# Fitting a helical minibinder to a universal stress protein

The site on this universal stress protein from Chloroflexota poses a mixed chemical problem. It spreads aromatic and aliphatic side chains over helices, a strand and loops, with polar side chains and backbone groups among them. A binder has to cover greasy surface while giving partners to the polar groups it takes out of water. Every structure and outcome here is computed, and none is measured.

Target sequence: MLKNILVPLDGSQVAERALDYAEQIIDPEGKLTLLTVIDVPDYPAAMFYPAGIATYELSKETAQHELIPQAQEYLKKIASNLMQKGLQNVRTEAIIGEPASSIVEKADQLAVDAIVMSTHGRTGVSRWLFGSVANKVLNSTERPIFIIPVKR

Starting minibinder, 68 residues: MSKKDKEAIEYVLKIPDEELQTLARFLYQSVKYGLDAEKILSNEKVFKNMPRELGLETIKKAEEILAQ

Backbone model:
């Protein structure tokens, strides 16, 4: 059984399927870290203001003040449920950044034994071609990684 | 993706059910990373719909691929 696992979550039921699989390989006394990465777009939407730089700064401020607390609350609910199932050490992190690089960097910072993540699978033979985040993580980490393609 | 990982995917694709393909790949990765895949297969929470014989054959195939 593994003692240190990172599970990226984005609020979708697809990503949450990874939890069922992480539970199969995590030691009950092991550390399970739940990570949500909030991506602030490089080119901000115009829904805030016409000035591009000001719009970008507002998007980052909105993520910090509104989205980070919501992500933390979401992760804490999942962590509570996992601890009721017998996991002794569930941690939650919500950060701002590019999803793939943030996942790889966090895995290195925590020195995880594995990353476990789910992604939408395509159908047929191309089912094993992953979405951009999962594929980038797979190609950017040397740590053990379980990628679970799930049906939409 | 390694040559062994590609071979494992080719084997997994012969399984007609997509949910069983996902479970079979998870067993391959469990063997690859040195976990007790037979113990994992015995967990009825995730593997309840996978025939035990198919799971054991998958583990054996994974061991063969990884031993090359």
């Amino acid at each position: 059984m593994l003692k240190n696992i990172l599970v990226p979550l984005d609020g979708s039921q697809v990503a949450e399927r990874a939890l069922d699989y992480a539970e199969q390989i995590i030691d009950p006394e092991g550390k399970l870290t739940l990570l949500t990465v909030i991506d602030v777009p490089d080119y901000p939407a115009a829904m805030f203001y016409p000035a591009g730089i000001a719009t970008y700064e507002l998007s980052k401020e909105t993520a910090q003040h509104e989205l980070i607390p919501q992500a933390q609350e979401y992760l804490k609910k999942i962590a509570s449920n996992l601890m009721q199932k017998g996991l002794q050490n569930v941690r939650t992190e919500a950060i701002i950044g590019e999803p793939a690089s943030s996942i790889v960097e966090k895995a290195d910072q925590l020195a995880v034994d594995a990353i476990v993540m789910s992604t939408h699978g395509r159908t047929g033979v191309s089912r094993w071609l992953f979405g951009s985040v999962a594929n980038k993580v797979l190609n950017s980490t040397e740590r053990p990684i379980f990628i679970i393609p799930v049906k939409r | 993706m390694s040559k062994k990982d590609k071979e494992a995917i080719e084997y997994v694709l012969k399984i007609p059910d997509e949910e069983l393909q996902t479970l079979a790949r998870f067993l391959y990765q469990s063997v690859k990373y040195g976990l007790d895949a037979e113990k994992i297969l015995s967990n009825e929470k995730v593997f309840k719909n996978m025939p035990r014989e198919l799971g054991l054959e998958t583990i054996k195939k994974a061991e063969e691929i990884l031993a090359q």

In the starting model, the binder's second helix lays F26 against target Y21, I25 and F146, and Y33 against target P144 and F146. Binder I9, L13 and R25 gather around target W128. Further along the binder, L35 meets target L2 and I25, while N43 and V46 reach target Q24. Each step makes one or two replacements in the running best, initially this design.

## Step 1: S30L

If S30L is tested, it should come out ahead of the running best. Serine, on the second helix, only grazes target F146, whereas leucine rests against the ring. Better nonpolar coverage probably outweighs the packing lost between binder E18 and target R127, and between binder F26 and target I25. L30 is carried forward.

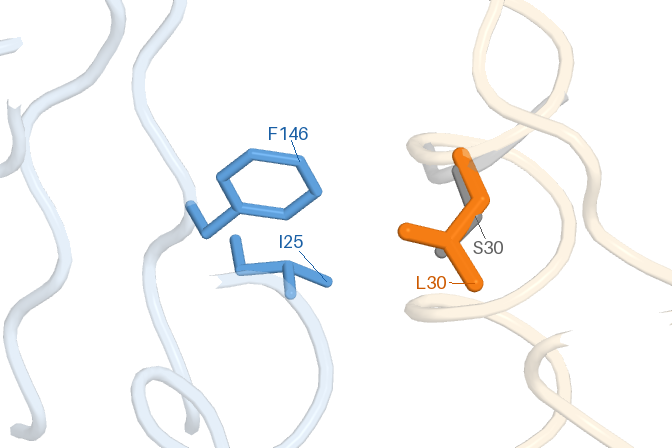
S30L near target I25 and F146, with the old side chain gray, the new one orange and target residues blue. The close-ups each come from a single predicted structure, whose polar contacts are dashed; the text goes by what most predictions agree on, which may be fewer bonds.

## Step 2: Q21V and K45R

Predicted affinity for the Q21V and K45R variant goes down sharply. Beforehand, Q21 on the second helix brushes target R127, and K45 in a loop lies against target Q24. The variant has no reliable placement on the target, so contacts cannot explain the loss or assign it to either replacement. Both are dropped.

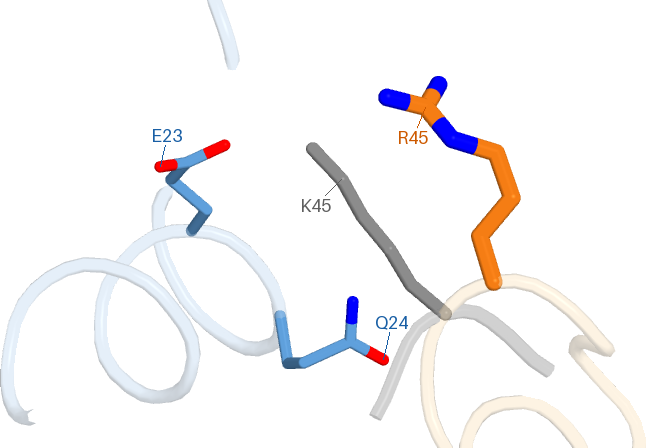
K45R laid onto the earlier pose, beside target E23 and Q24.

## Step 3: K45Y

Per the model, binding after K45Y moves downward relative to the running best. The loop residue trades its contact with target Q24 for one with target D20. A rigid aromatic ring may suit this polar, acidic patch less well than a flexible, positive lysine. K45 stays.

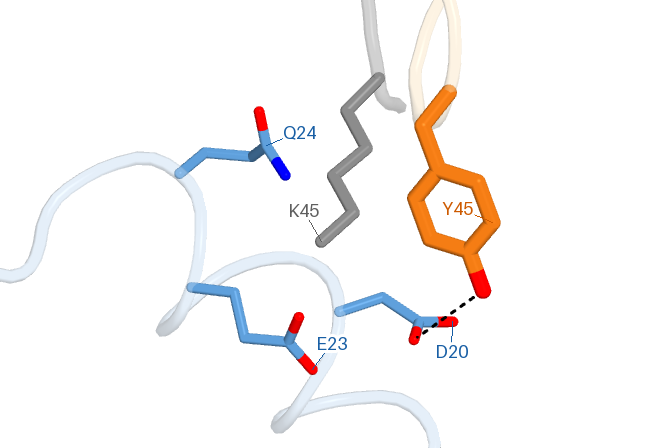
K45Y with target D20, E23 and Q24.

## Step 4: L20M and N43S

Once L20M and N43S are made, the interaction with the target is predicted to strengthen. Position 20, on the second helix, has no lasting target contact either way. On the third helix, N43 by now only skims target Q24, and serine forms a hydrogen bond to it, though binder Q29 loses its bond to the backbone of target I145. Serine offers the more visible explanation, but its effect is not isolated. Both replacements are kept.

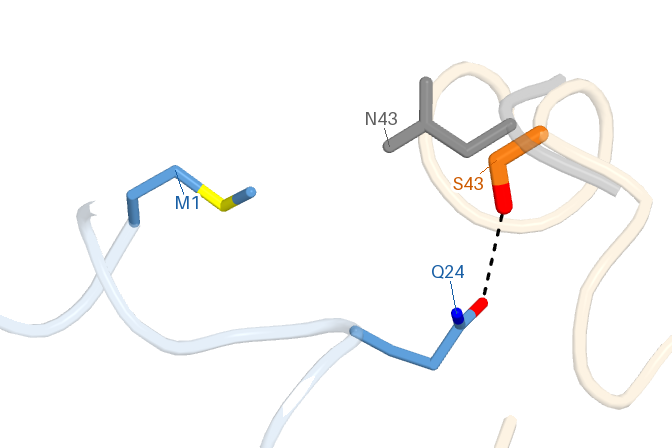
N43S with target M1 and Q24.

## Step 5: F26W

If F26W is tested, it should fall far behind the running best. Phenylalanine sits on the second helix among target Y21, Q24 and F146, and with tryptophan the model finds no convincing arrangement. The larger indole may not fit between those side chains. F26 stays.

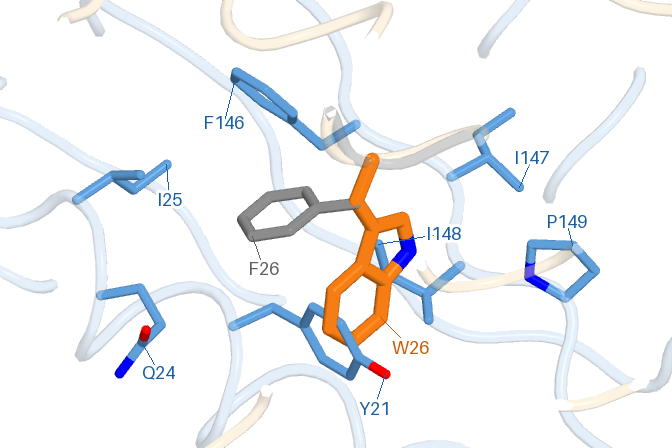
F26W laid onto the earlier pose, among target residues including Y21, Q24 and F146.

## Step 6: L30V

Predicted affinity for the L30V variant goes down. Leucine lies against target F146, while the shorter valine scarcely reaches it or target I25. Binder Q29 regains its bond to the target I145 backbone, and binder K45 forms a salt bridge with target E23, without making up the loss. Together with the original serine, this suggests that position 30 needs nonpolar reach. L30 stays.

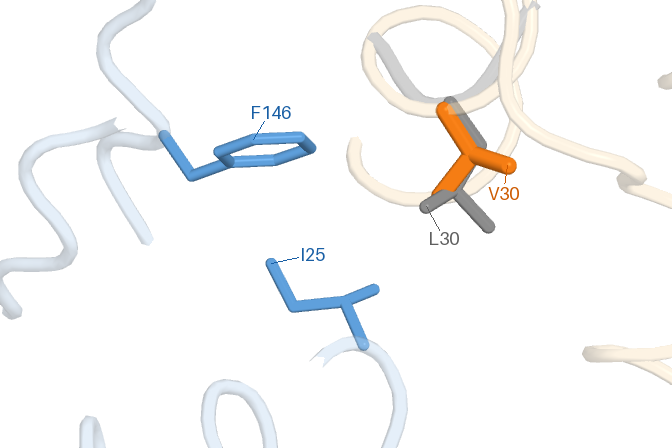
L30V with target I25 and F146.

## Step 7: F26A

Per the model, binding after F26A moves steeply downward. A methyl group replaces the ring that touched target Y21, Q24 and F146, and the binder can no longer be placed with confidence. Since both a larger and a smaller residue fare badly, phenylalanine probably matches the available space closely. It is retained.

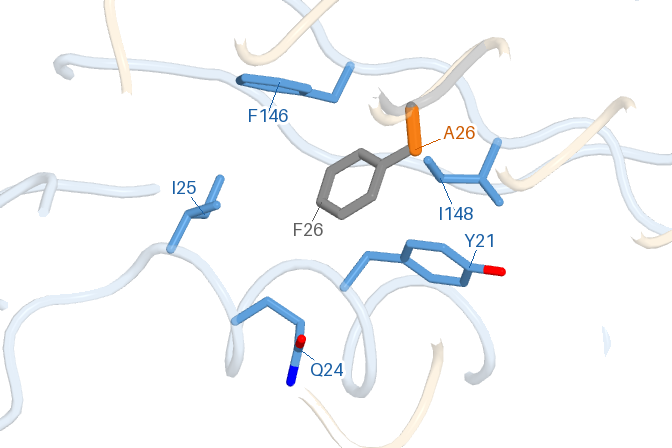
F26A laid onto the earlier pose, with target Y21, Q24, I25, F146 and I148.

## Step 8: L35Y and F47Y

Once L35Y and F47Y are made, the modelled interaction is severely undermined. Both lie in binder loops, L35 against target L2 and I25, and F47 at the fringe of target Q24. No dependable pose emerges. Tyrosine may be too bulky or polar for the aliphatic patch, but the two effects cannot be separated. Neither replacement is kept.

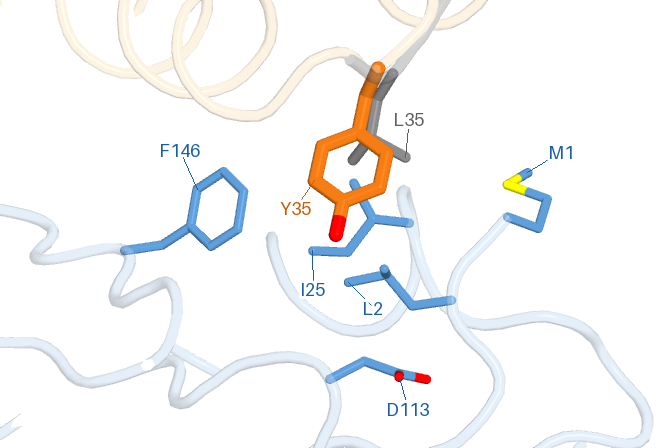
L35Y near target residues including L2, I25 and F146.

## Step 9: L13Y and Y33G

If L13Y and Y33G are tested together, they should come out far behind the running best. On the first helix, position 13 goes from grazing target G124 to resting on target S126. Glycine gives up Y33's packing against target P144 and F146 and its bond to the target I145 backbone, leaving only a faint touch on P144.

The binder shifts: its Q29 gains contacts with target P144 and I145, while its T22 loses hydrogen bonds and its L23 leaves target Y21. Removing the ring is a plausible cause, especially as glycine also tends to destabilize helices, but it is not tested alone. The pair is dropped.

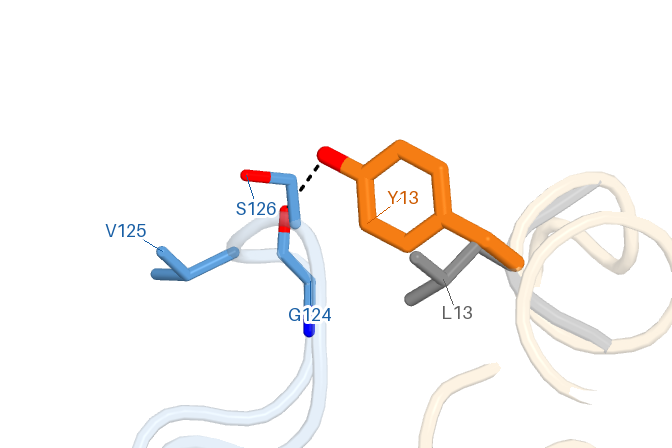
L13Y with target G124, V125 and S126, the old binder laid onto the new pose.

## Step 10: L35G

Predicted affinity for the L35G variant drops a long way. Contact with target L2 and I25 disappears at this position, and binder F26 leaves target Q24 as binder I40 comes against it. This single replacement suggests that the loop leucine is a hydrophobic anchor, although added flexibility may also hurt. L35 stays.

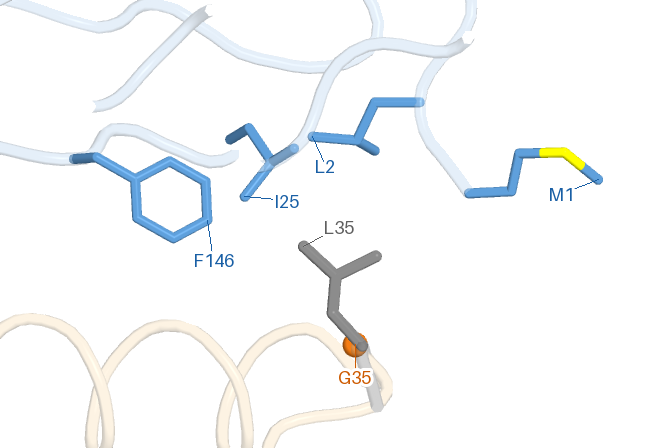
L35G with target M1, L2, I25 and F146.

## Step 11: Y33K

Per the model, binding after Y33K falls far below that of the running best. Tyrosine covers target P144 and F146 and hydrogen-bonds to the target I145 backbone; the lysine variant has no trustworthy pose. A flexible, charged chain presumably cannot reproduce that combination of flat surface and positioned polar group. Y33 stays.

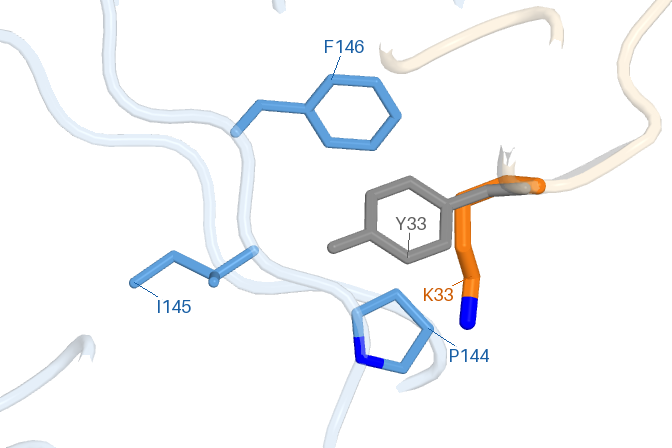
Y33K laid onto the earlier pose, beside target P144, I145 and F146.

## Step 12: L13E and M20E

Once L13E and M20E are made, the interaction is expected to weaken. Where leucine just brushed target G124, E13 lies against target S126 and hydrogen-bonds to it. Position 20 still makes no stable contact. These contacts do not explain the decline, though two added charges might carry a cost in desolvation or folding. Neither is kept.

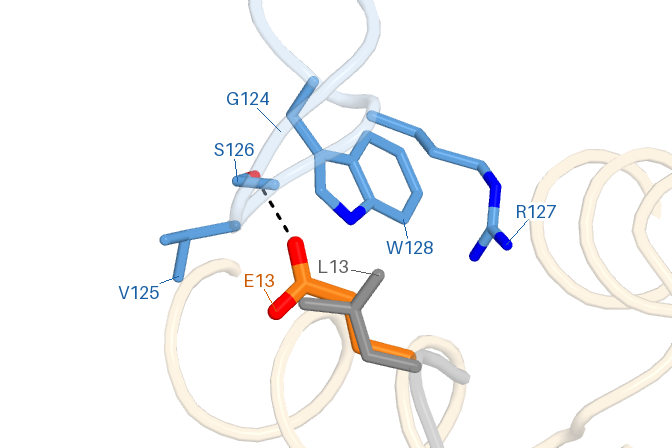
L13E beside the target stretch from G124 to W128.

## Step 13: F47L

If F47L is tested, it should come out behind the running best. The loop phenylalanine has only a marginal contact with target Q24, and leucine has no persistent one. So small a difference explains little; the ring may help support the binder's own loop. F47 stays.

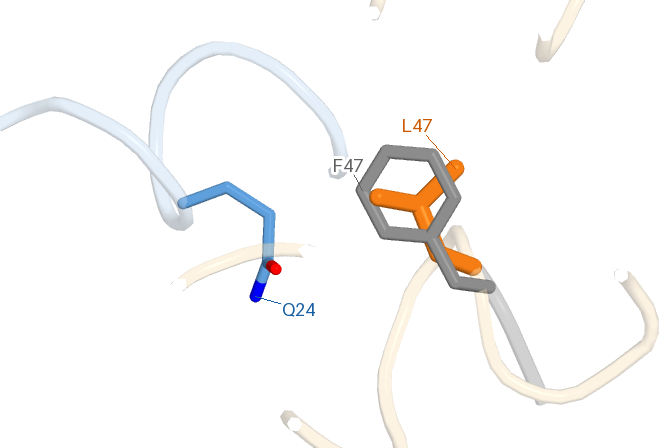
F47L with target Q24.

## Step 14: R25F

Predicted affinity for the R25F variant goes up greatly. From the second helix, arginine lies against target W128, F130 and P149 and bonds to the target I147 backbone. Phenylalanine keeps the same packing partners, and binder Q29 takes up a bond to that backbone. Binder M1 and Y33 also gain contacts with target F130 and I145, respectively. A neutral ring probably suits this cluster of aromatics and proline better than a charge that must shed water. F25 is carried forward.

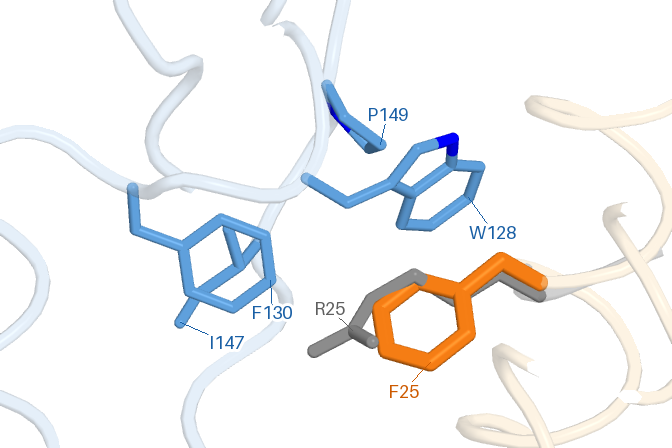
R25F with target W128, F130, I147 and P149.

## Step 15: I9L

Per the model, binding after I9L moves neither up nor down to any clear degree. Both isomers reach target W128 from the first helix, suggesting that this contact tolerates different branching. Binder E44 loses its backbone bond to target Q24 with little apparent cost. The running best keeps I9.

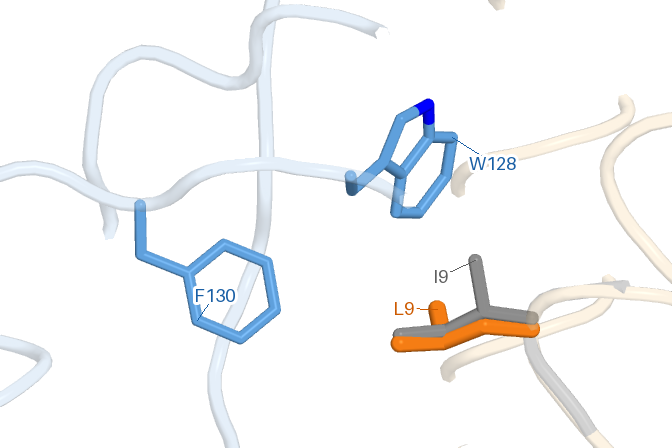
I9L with target W128 and F130.

## Step 16: Y33M and F47Q

Once Y33M and F47Q are made, the predicted interaction is badly undermined. In the running best, Y33 spans target P144, I145 and F146 and retains its backbone partner, while F47 now rests on target Q24. The variant cannot be positioned reliably. Losing both rings fits the earlier setbacks at these positions, but their shares are unknown. Both replacements are dropped.

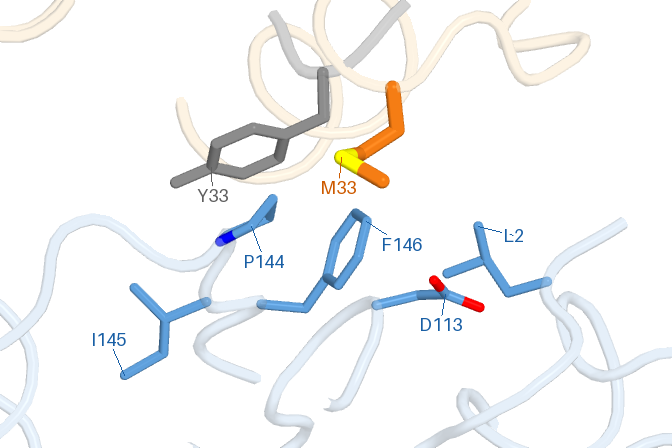
Y33M near target residues including P144, I145 and F146.

## Step 17: L23V and E44R

If L23V and E44R are tested, they should come out about level with the running best. On the second helix, valine retains only a trace of leucine's contact with target Y21. Loop position 44 loses its backbone bond to target Q24, while binder L13 gains packing against target V125. These changes may be minor or may offset each other. The running best is unchanged.

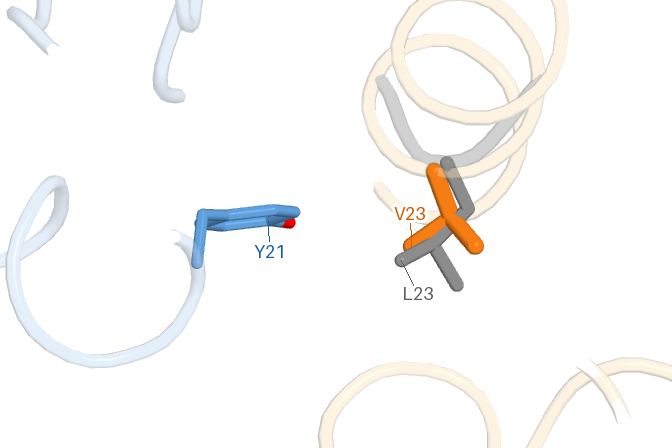
L23V with target Y21.

## Step 18: T22Y and F47A

Predicted affinity for the T22Y and F47A variant goes down steeply. On the second helix, threonine hydrogen-bonds to target R127 and the target P149 backbone. Tyrosine instead meets target W128 and V150 and bonds to the target K151 backbone. Alanine gives up position 47's contact with target Q24.

Elsewhere, binder F26 loses target Q24 and I148, and binder I40 loses its backbone bond to Q24, although binder I9 and L35 gain packing. The new contacts apparently fail to compensate, and either replacement could be responsible. Neither is kept.

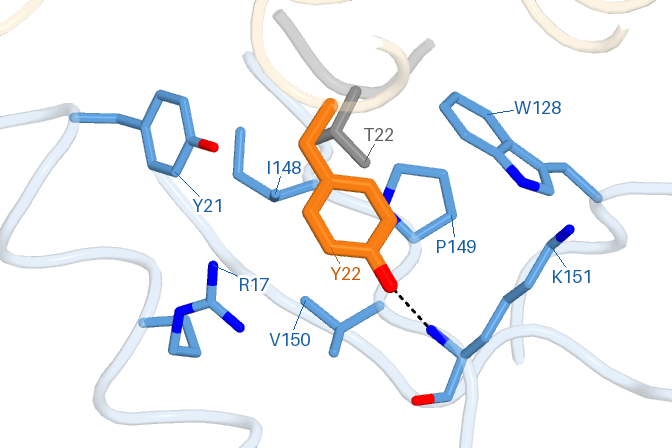
T22Y among target residues including W128, P149, V150 and K151.

## The resulting design

The overall best carries L20M, R25F, S30L and N43S. It is predicted to bind far better than the start, with a confidently modelled interface.

Final sequence: MSKKDKEAIEYVLKIPDEEMQTLAFFLYQLVKYGLDAEKILSSEKVFKNMPRELGLETIKKAEEILAQ

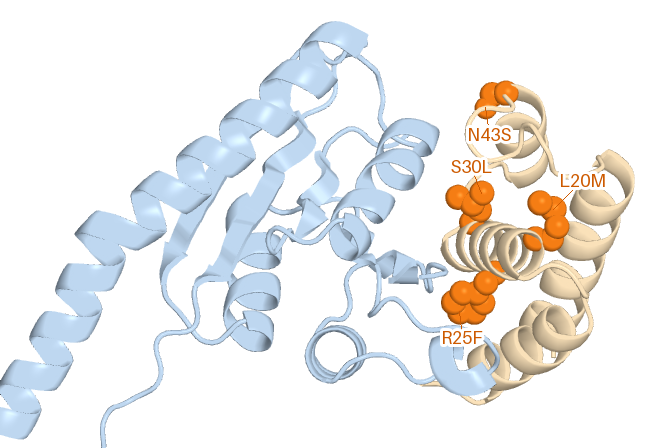
The whole final complex, with the target pale blue, the binder pale orange and side chains that differ from the start as orange spheres.

## What this target wants

The predictions favor a hydrophobic face on the binder's second helix. Position 25 does much better as phenylalanine than arginine against target W128, F130 and P149. Around target F146, the preferred binder residues are phenylalanine at 26, leucine at 30 for its reach, and tyrosine at 33, which also bonds to the target strand's backbone. Binder L35 extends this surface over target L2 and I25, while either isoleucine or leucine serves at binder position 9 against target W128.

At the polar edges, the favored design has small hydrogen-bonding residues, binder T22 at target R127 and P149 and binder S43 at target Q24, though neither is tested alone. The predictions also favor keeping binder K45 and F47 near that glutamine. They argue against tryptophan or alanine at 26, shortening 30, removing the ring at 33 or stripping the side chain from 35. An added hydrogen bond or salt bridge is no guarantee of better predicted binding, particularly when packing is lost along the way.